Substitutions in a minibinder against a SAV-6107-like HEPN domain

The target is the SAV-6107-like HEPN domain-containing protein from Corynebacterium.

Target sequence: MSTIRKLRAHTVHKSAVSFLDDAERQLAASRQAERLDEALSLSYRAALRAAGALIEHKMAGRKRRPQGSAWDKLKMLDPAMEQRCQRFEVHARLASRADMGLEKNVNPLVVQKLYDQACVLVDEARAEIEGAAVVA

Starting binder sequence: SLKALVIRNLDRYREGLEKIKAVNPAAYEEHKKKYEDAKARFEQGEGSPAEILADLFAASETMIDERLESQ

Predicted starting complex, target first:
Amino acid sequence: MSTIRKLRAHTVHKSAVSFLDDAERQLAASRQAERLDEALSLSYRAALRAAGALIEHKMAGRKRRPQGSAWDKLKMLDPAMEQRCQRFEVHARLASRADMGLEKNVNPLVVQKLYDQACVLVDEARAEIEGAAVVA
Amino acid sequence: SLKALVIRNLDRYREGLEKIKAVNPAAYEEHKKKYEDAKARFEQGEGSPAEILADLFAASETMIDERLESQ
Repeated sequence: MSTIRKLRAHTVHKSAVSFLDDAERQLAASRQAERLDEALSLSYRAALRAAGALIEHKMAGRKRRPQGSAWDKLKMLDPAMEQRCQRFEVHARLASRADMGLEKNVNPLVVQKLYDQACVLVDEARAEIEGAAVVA
Repeated sequence: SLKALVIRNLDRYREGLEKIKAVNPAAYEEHKKKYEDAKARFEQGEGSPAEILADLFAASETMIDERLESQ
């Protein structure tokens, strides 16, 4: 692998790690949020950051780019994650409405579930991305 | 490190047990066994941290789902 290819791979890895650091900050903010709609929105954003990190990581060396939402891209790159991607994608409209202040009576149990699922996804992404860096 | 992630995910799983205990006692007992097995494997150095993490991630997803099914 040429020096330029090694620098590009290193840059992609650092970007993925940065996405995960952002996700952890968003989860911390979600836990401290006073409003349930804010907590919901922050947890969904953290999940999107983790998905973005996994997409960048899994795209390394691939020629064809998947299309669609982050969840569409991720399940195409890793079909074993299809059910998980669907579970997160179901919250996309709810999170968008929450961001706009249009979602009333947000269910606290849904917020807690999304937060917990996002935490697992972020850690799973970090385990995969950091595990690959050890090999390099 | 992967070991640090195992510790964080063991703690998260244990906290989830406390949340599910009152809501779904049958699921609690099943997940308590999974927690104790994963903790023992980690403390005894049996299996890799990556294998233990994979088990904890899968168990956590199931436990989160079961918490809401009882509501």

All structures and outcomes here are predicted, and none rests on a measurement.

Design 1. Once N9R+A50K+L68E is introduced, the binder is predicted to bind more tightly than the starting design. On binder helix 1, N9 hydrogen-bonds to target D123, and R9 turns this into a salt bridge. On helix 3, E68 lies against target K113 as L68 does, and adds a complementary charge. Position 50 has no lasting target contact in either form. Elsewhere, binder R12 pairs with target E24, binder E15 with target R31, and binder E61 meets target V120. The new charge pairs plausibly help, but no single substitution can take the credit. This design becomes the baseline.

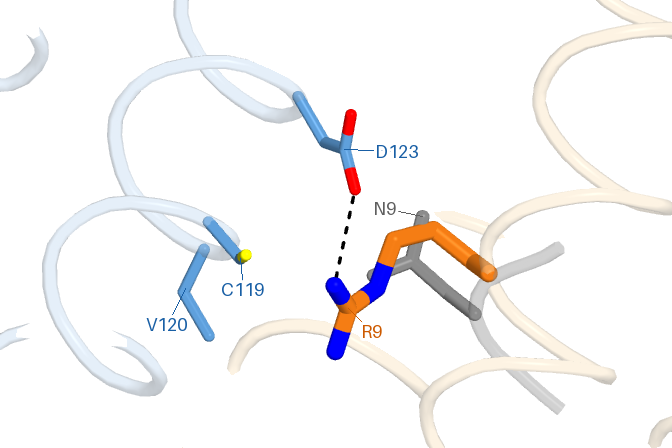
N9R beside target C119, V120 and D123, with the old side chain in gray, the new one in orange and target residues in blue. Here and below, any dashes link polar atoms that lie close in one sampled model; some don't hold up in repeat predictions, and the text doesn't count them.

Design 2. Binding with R9A+L53R+F57E is predicted to worsen sharply. A9 gives up the salt bridge to target D123, and position 57 loses the ring that rests on target D123, E124 and A127. The binder adopts another pose, in which E57 touches target L102 and pairs with target K104. Position 53, which only grazes target A127 as leucine, now puts a positive charge near that same lysine. The original pose probably depends on some of the lost contacts, and the baseline stays.

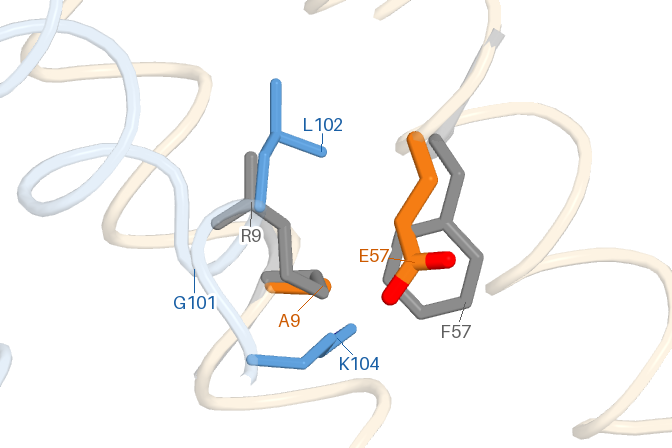
F57E and R9A with target G101, L102 and K104, the baseline binder overlaid on this design's pose.

Design 3. The Q71W mutant looks like a step backward in predicted binding. Q71, at the binder's C-terminus, rests against target L109, whereas W71 finds no stable contact. The salt bridge from binder R12 to target E24 also disappears. A large hydrophobic ring might seem a natural partner for leucine, but it apparently fails to settle there. Q71 is kept.

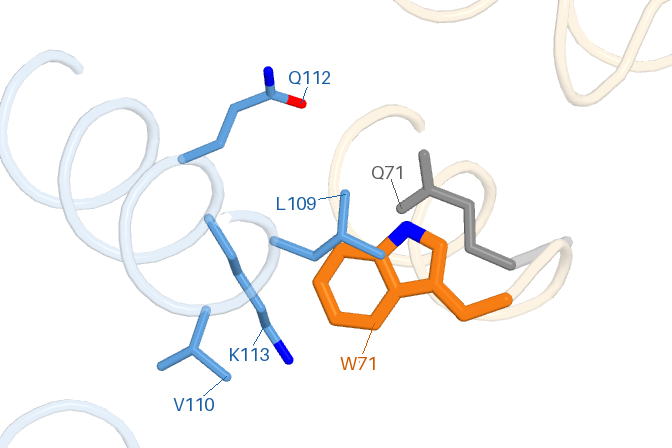
Q71W with target L109, V110, Q112 and K113.

Design 4. With L2I+K19Y+E68D, predicted binding weakens greatly. Binder position 2 shifts from target A127 to G131. Y19 still touches target Q112 but lacks the lysine's salt bridge to target D116, while the shorter D68 keeps its pairing with target K113. Binder L5, E61 and R67 also lose interactions with target D123, V120 and Q112, respectively. The disturbance spans both contacting helices and cannot be assigned to one substitution. None is carried forward.

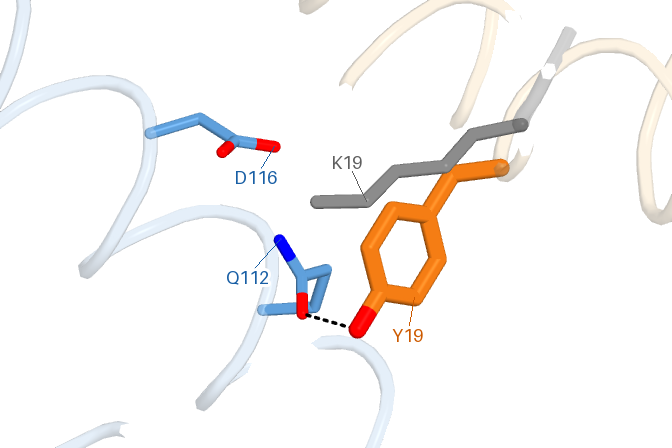
K19Y with target Q112 and D116.

Design 5. R8N+R9Y+R12K seems, in the prediction, to hurt binding badly. In the baseline, these binder arginines all form salt bridges with target D123, and R8 and R12 also reach target E24. The variant cannot be placed reliably on the target, so its contacts are unknown. Removing most of the positive charge facing this acidic patch is a likely cause, and the arginines stay.

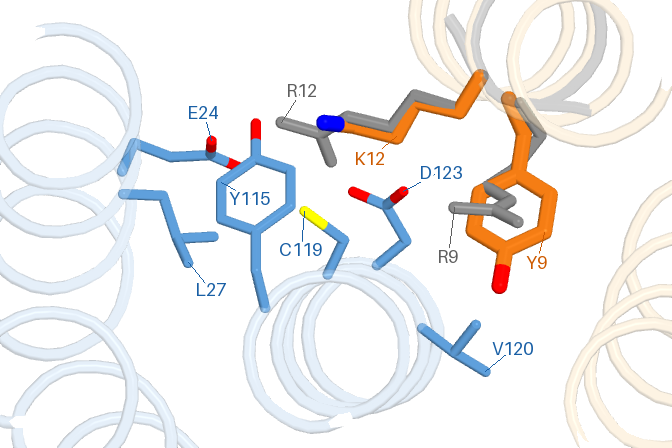
R9Y and R12K overlaid on the baseline pose, with target residues including E24, C119, V120 and D123.

Design 6. As for F57H, the binder ends up with much weaker predicted binding. H57 stays against target D123 and E124 and touches target V120, but it no longer reaches target A127. Binder L5 also comes away from target D123. The smaller, more polar ring probably covers this stretch of target helix less well than phenylalanine, which is retained.

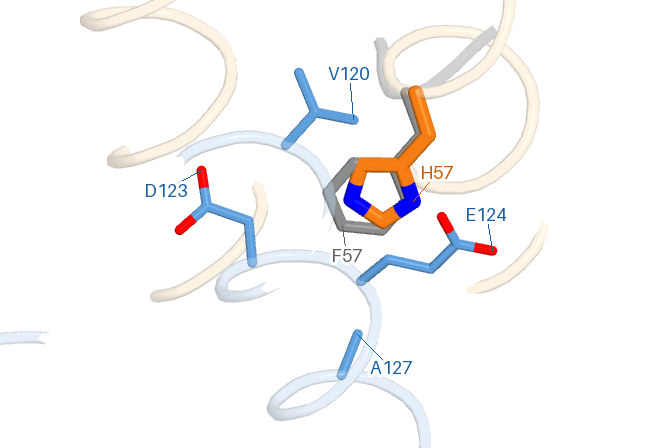
F57H with target V120, D123, E124 and A127.

Design 7. Once K19Q is in place, the binder is expected to hold the target more tightly. K19 lies against target Q112 and forms a salt bridge with target D116, whereas Q19 hydrogen-bonds to Q112. The gain comes even though binder R12 loses its salt bridge to target E24 and binder R67 its hydrogen bond to target Q112. A neutral amide may suit this spot because target D116 already has a partner in binder R67. This also suggests that losing the lysine's salt bridge does not by itself explain design 4. K19Q joins the baseline.

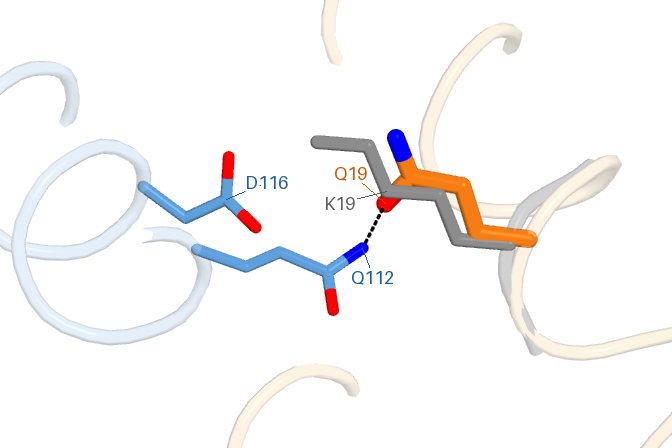
K19Q with target Q112 and D116.

Design 8. Binding with L5E+R9Q+E15R worsens greatly in the prediction, and the binder sits differently on the target. L5 normally lies across target D123, R126 and A127, but E5 has no lasting partner. Q9 leaves target V120 and D123 for a hydrogen bond to the backbone of target M100. Position 15 trades its salt bridge with target R31 for one with target D99, near the like charge of target R45. Together, the changes probably spoil the match between helix 1 and its original site. The baseline is unchanged.

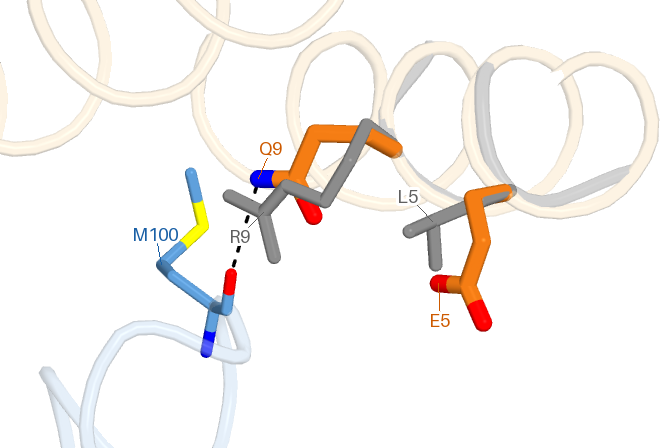
R9Q and L5E with target M100, the baseline binder overlaid on this design's pose.

Design 9. The F57L mutant looks like a large step backward in computed binding. Leucine keeps the contacts with target V120, D123 and E124 but loses target A127. Binder L53 now touches that alanine, and binder R9 comes off target V120. Hydrophobic character alone appears insufficient here, and the size and flat shape of phenylalanine may matter too. F57 stays.

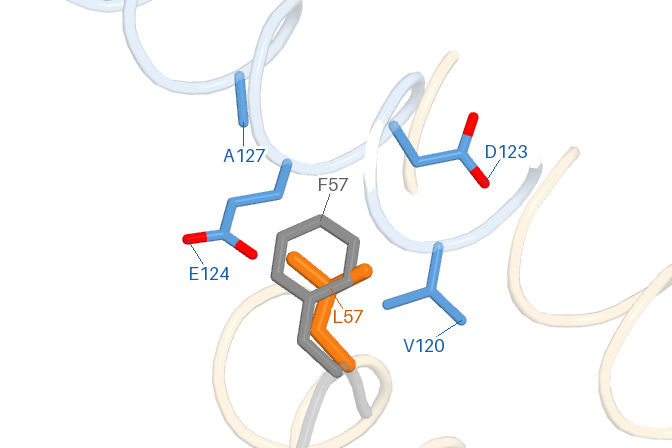
F57L with target V120, D123, E124 and A127.

Design 10. With F57R, modelled binding weakens severely. R57 touches target V120 and gains a salt bridge to target E124, but it loses target D123 and A127 and sits near the positive target R84. Binder I64 gains contact with target K113, while binder L5 loses target D123. The new charge pair apparently cannot replace the ring's packing, and the substitution is dropped. Histidine, leucine and arginine all miss target A127, which suggests that spanning this surface matters.

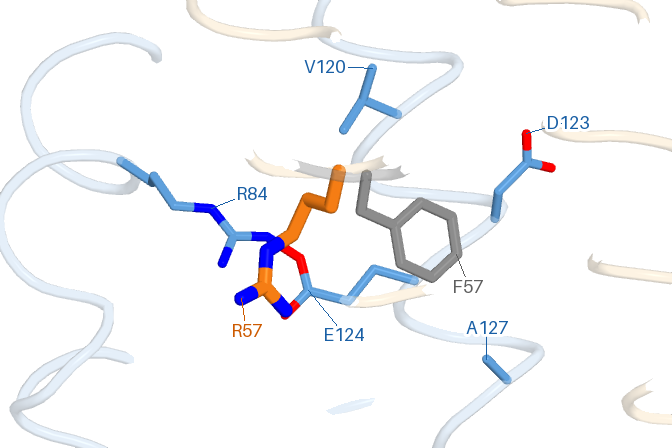
F57R with target R84, V120, D123, E124 and A127.

Design 11. R9H seems to hurt predicted binding. Histidine still lies against target V120 and D123, but a hydrogen bond replaces the salt bridge to the aspartate, much as with the starting asparagine. Histidine is mostly uncharged at neutral pH, so the result points to a preference for a full positive charge. R9 is kept.

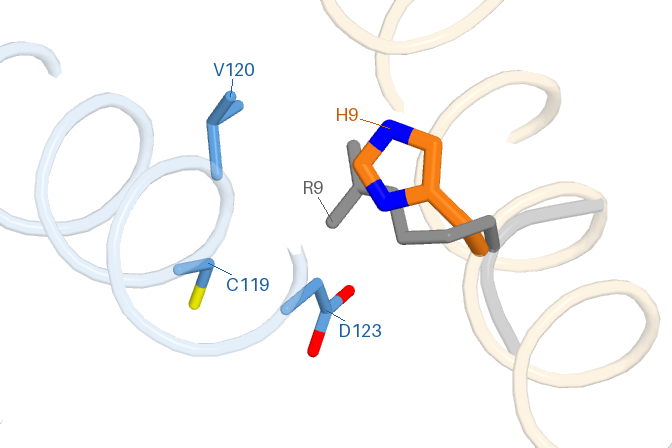
R9H with target C119, V120 and D123.

Design 12. As for E15D, the binder is predicted to end up binding worse. Both acids form a salt bridge with target R31, and binder R12 even regains its pairing with target E24. The contacts do not explain the loss, although the shorter aspartate may reach its partner less comfortably. E15 remains.

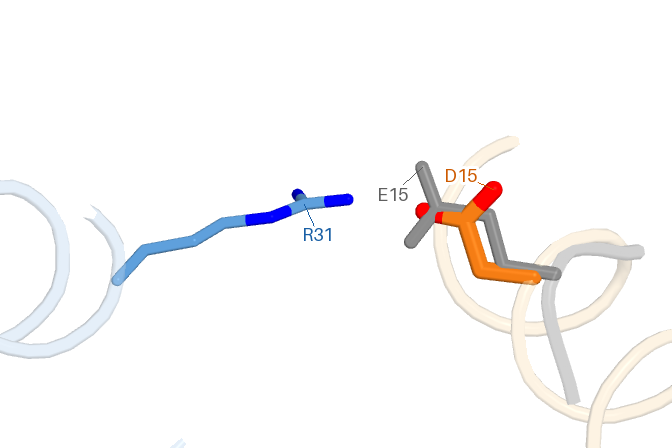
E15D with target R31.

Design 13. Once E66K is made, the binder is computed to bind more tightly. Neither glutamate nor lysine at this helix 3 position holds a contact with the target, so no direct interaction accounts for the gain. The charge reversal might make the binder a better overall match for the acidic parts of the site. E66K joins the baseline.

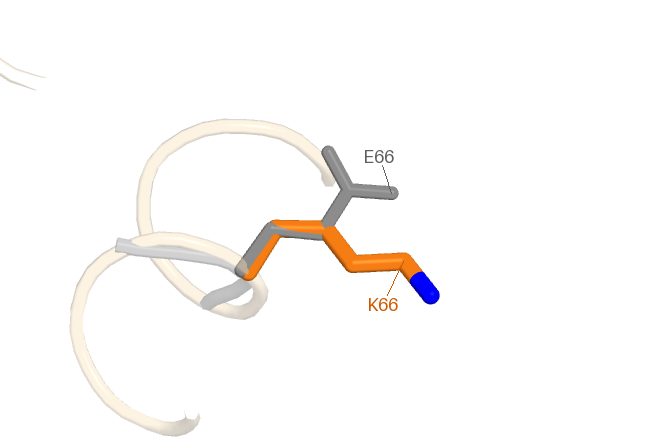
E66K on the binder, with no target residue near enough to draw.

Design 14. Binding with I64H is expected to worsen a great deal. I64 rests on target D116 and Q117, while H64 touches target K113 and D116 and hydrogen-bonds to the latter. Binder L2, E61 and R67 lose their packing against target A127, V120 and Q112, respectively. The branched, nonpolar isoleucine probably seats helix 3 in a way that the added hydrogen bond cannot make up for, and it is retained.

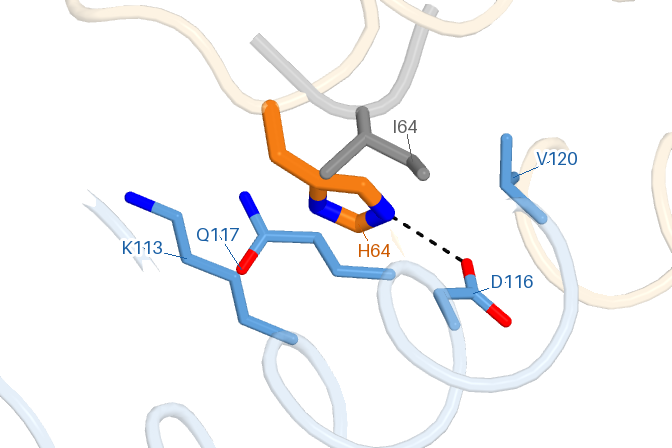
I64H with target K113, D116, Q117 and V120.

Design 15. The I20L mutant looks like a major setback for predicted binding. Position 20, on binder helix 1, has no persistent target contact with either side chain, so the interface offers no explanation. Moving the side chain's branch point may disturb packing within the binder. I20 stays.

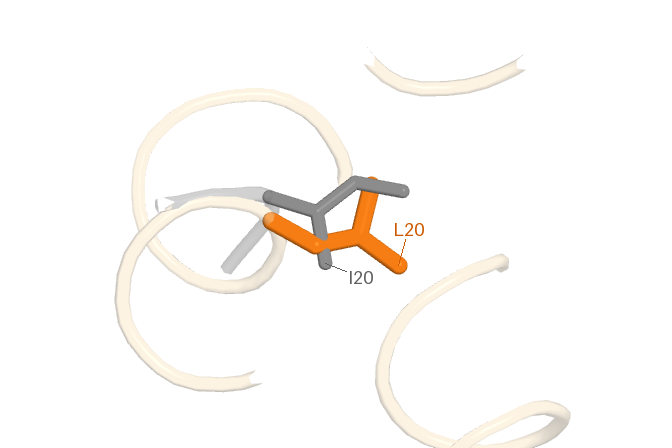
I20L on the binder, with no target residue near enough to draw.

Design 16. With R8H+R9N+R12I, predicted binding weakens drastically, and no trustworthy pose emerges. The substitutions remove the arginines surrounding target D123, including binder R8, which also pairs with target E24, and binder R12, which touches target C119. As in design 5, the cluster appears important as a group, though the share of each member is unresolved. The baseline stands.

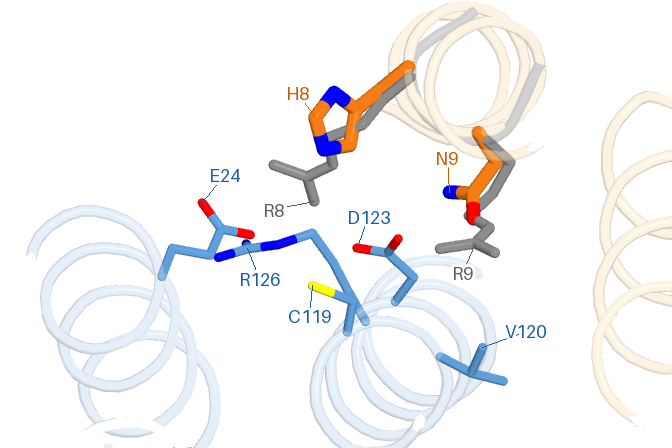
R8H and R9N overlaid on the baseline pose, with target E24, C119, V120, D123 and R126.

Design 17. A4E seems to hurt binding in the prediction. Neither residue at this helix 1 position stays in touch with the target, so the contacts leave the result unexplained. Extra negative charge near the binder's arginines might lessen their attraction to the acidic patch. A4 is kept.

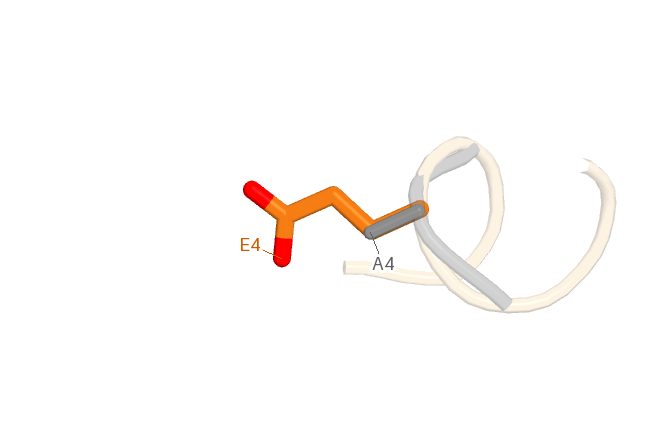
A4E on the binder, with no target residue near enough to draw.

The best overall is design 13, which carries N9R+K19Q+A50K+E66K+L68E. It is predicted to bind far better than the starting design, and its interface is modelled with confidence.

Final binder sequence: SLKALVIRRLDRYREGLEQIKAVNPAAYEEHKKKYEDAKARFEQGEGSPKEILADLFAASETMIDKREESQ

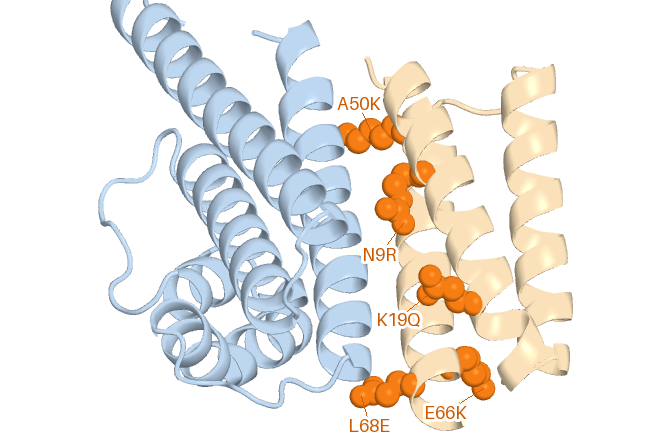
The final complex, with the target in pale blue, the binder in pale orange and side chains that differ from the start as orange spheres.

On binder helix 1, the predictions favor arginines at 8, 9 and 12 around target D123, with R8 also reaching target E24. Glutamate does better than aspartate at binder position 15, opposite target R31, and glutamine does better than lysine at 19, opposite target Q112. Binder L2 and L5 supply nonpolar contact around target A127, though neither is tested alone.

On helix 3, the predictions favor phenylalanine at 57, spanning target D123, E124 and A127, and isoleucine at 64, against target D116 and Q117. Charged side chains complete this face: binder E61 pairs with target R84 and R87, binder D65 with target R87, binder R67 with target D116, and binder E68 with target K113. Away from the contacts, lysine is preferred to glutamate at 66, isoleucine to leucine at 20, and alanine to glutamate at 4.

The predictions argue against stripping the arginine cluster, placing tryptophan at 71, or trading the packing of F57 or I64 for an extra polar interaction. Conservative substitutions also deserve caution, since F57L, E15D and I20L all lower predicted binding.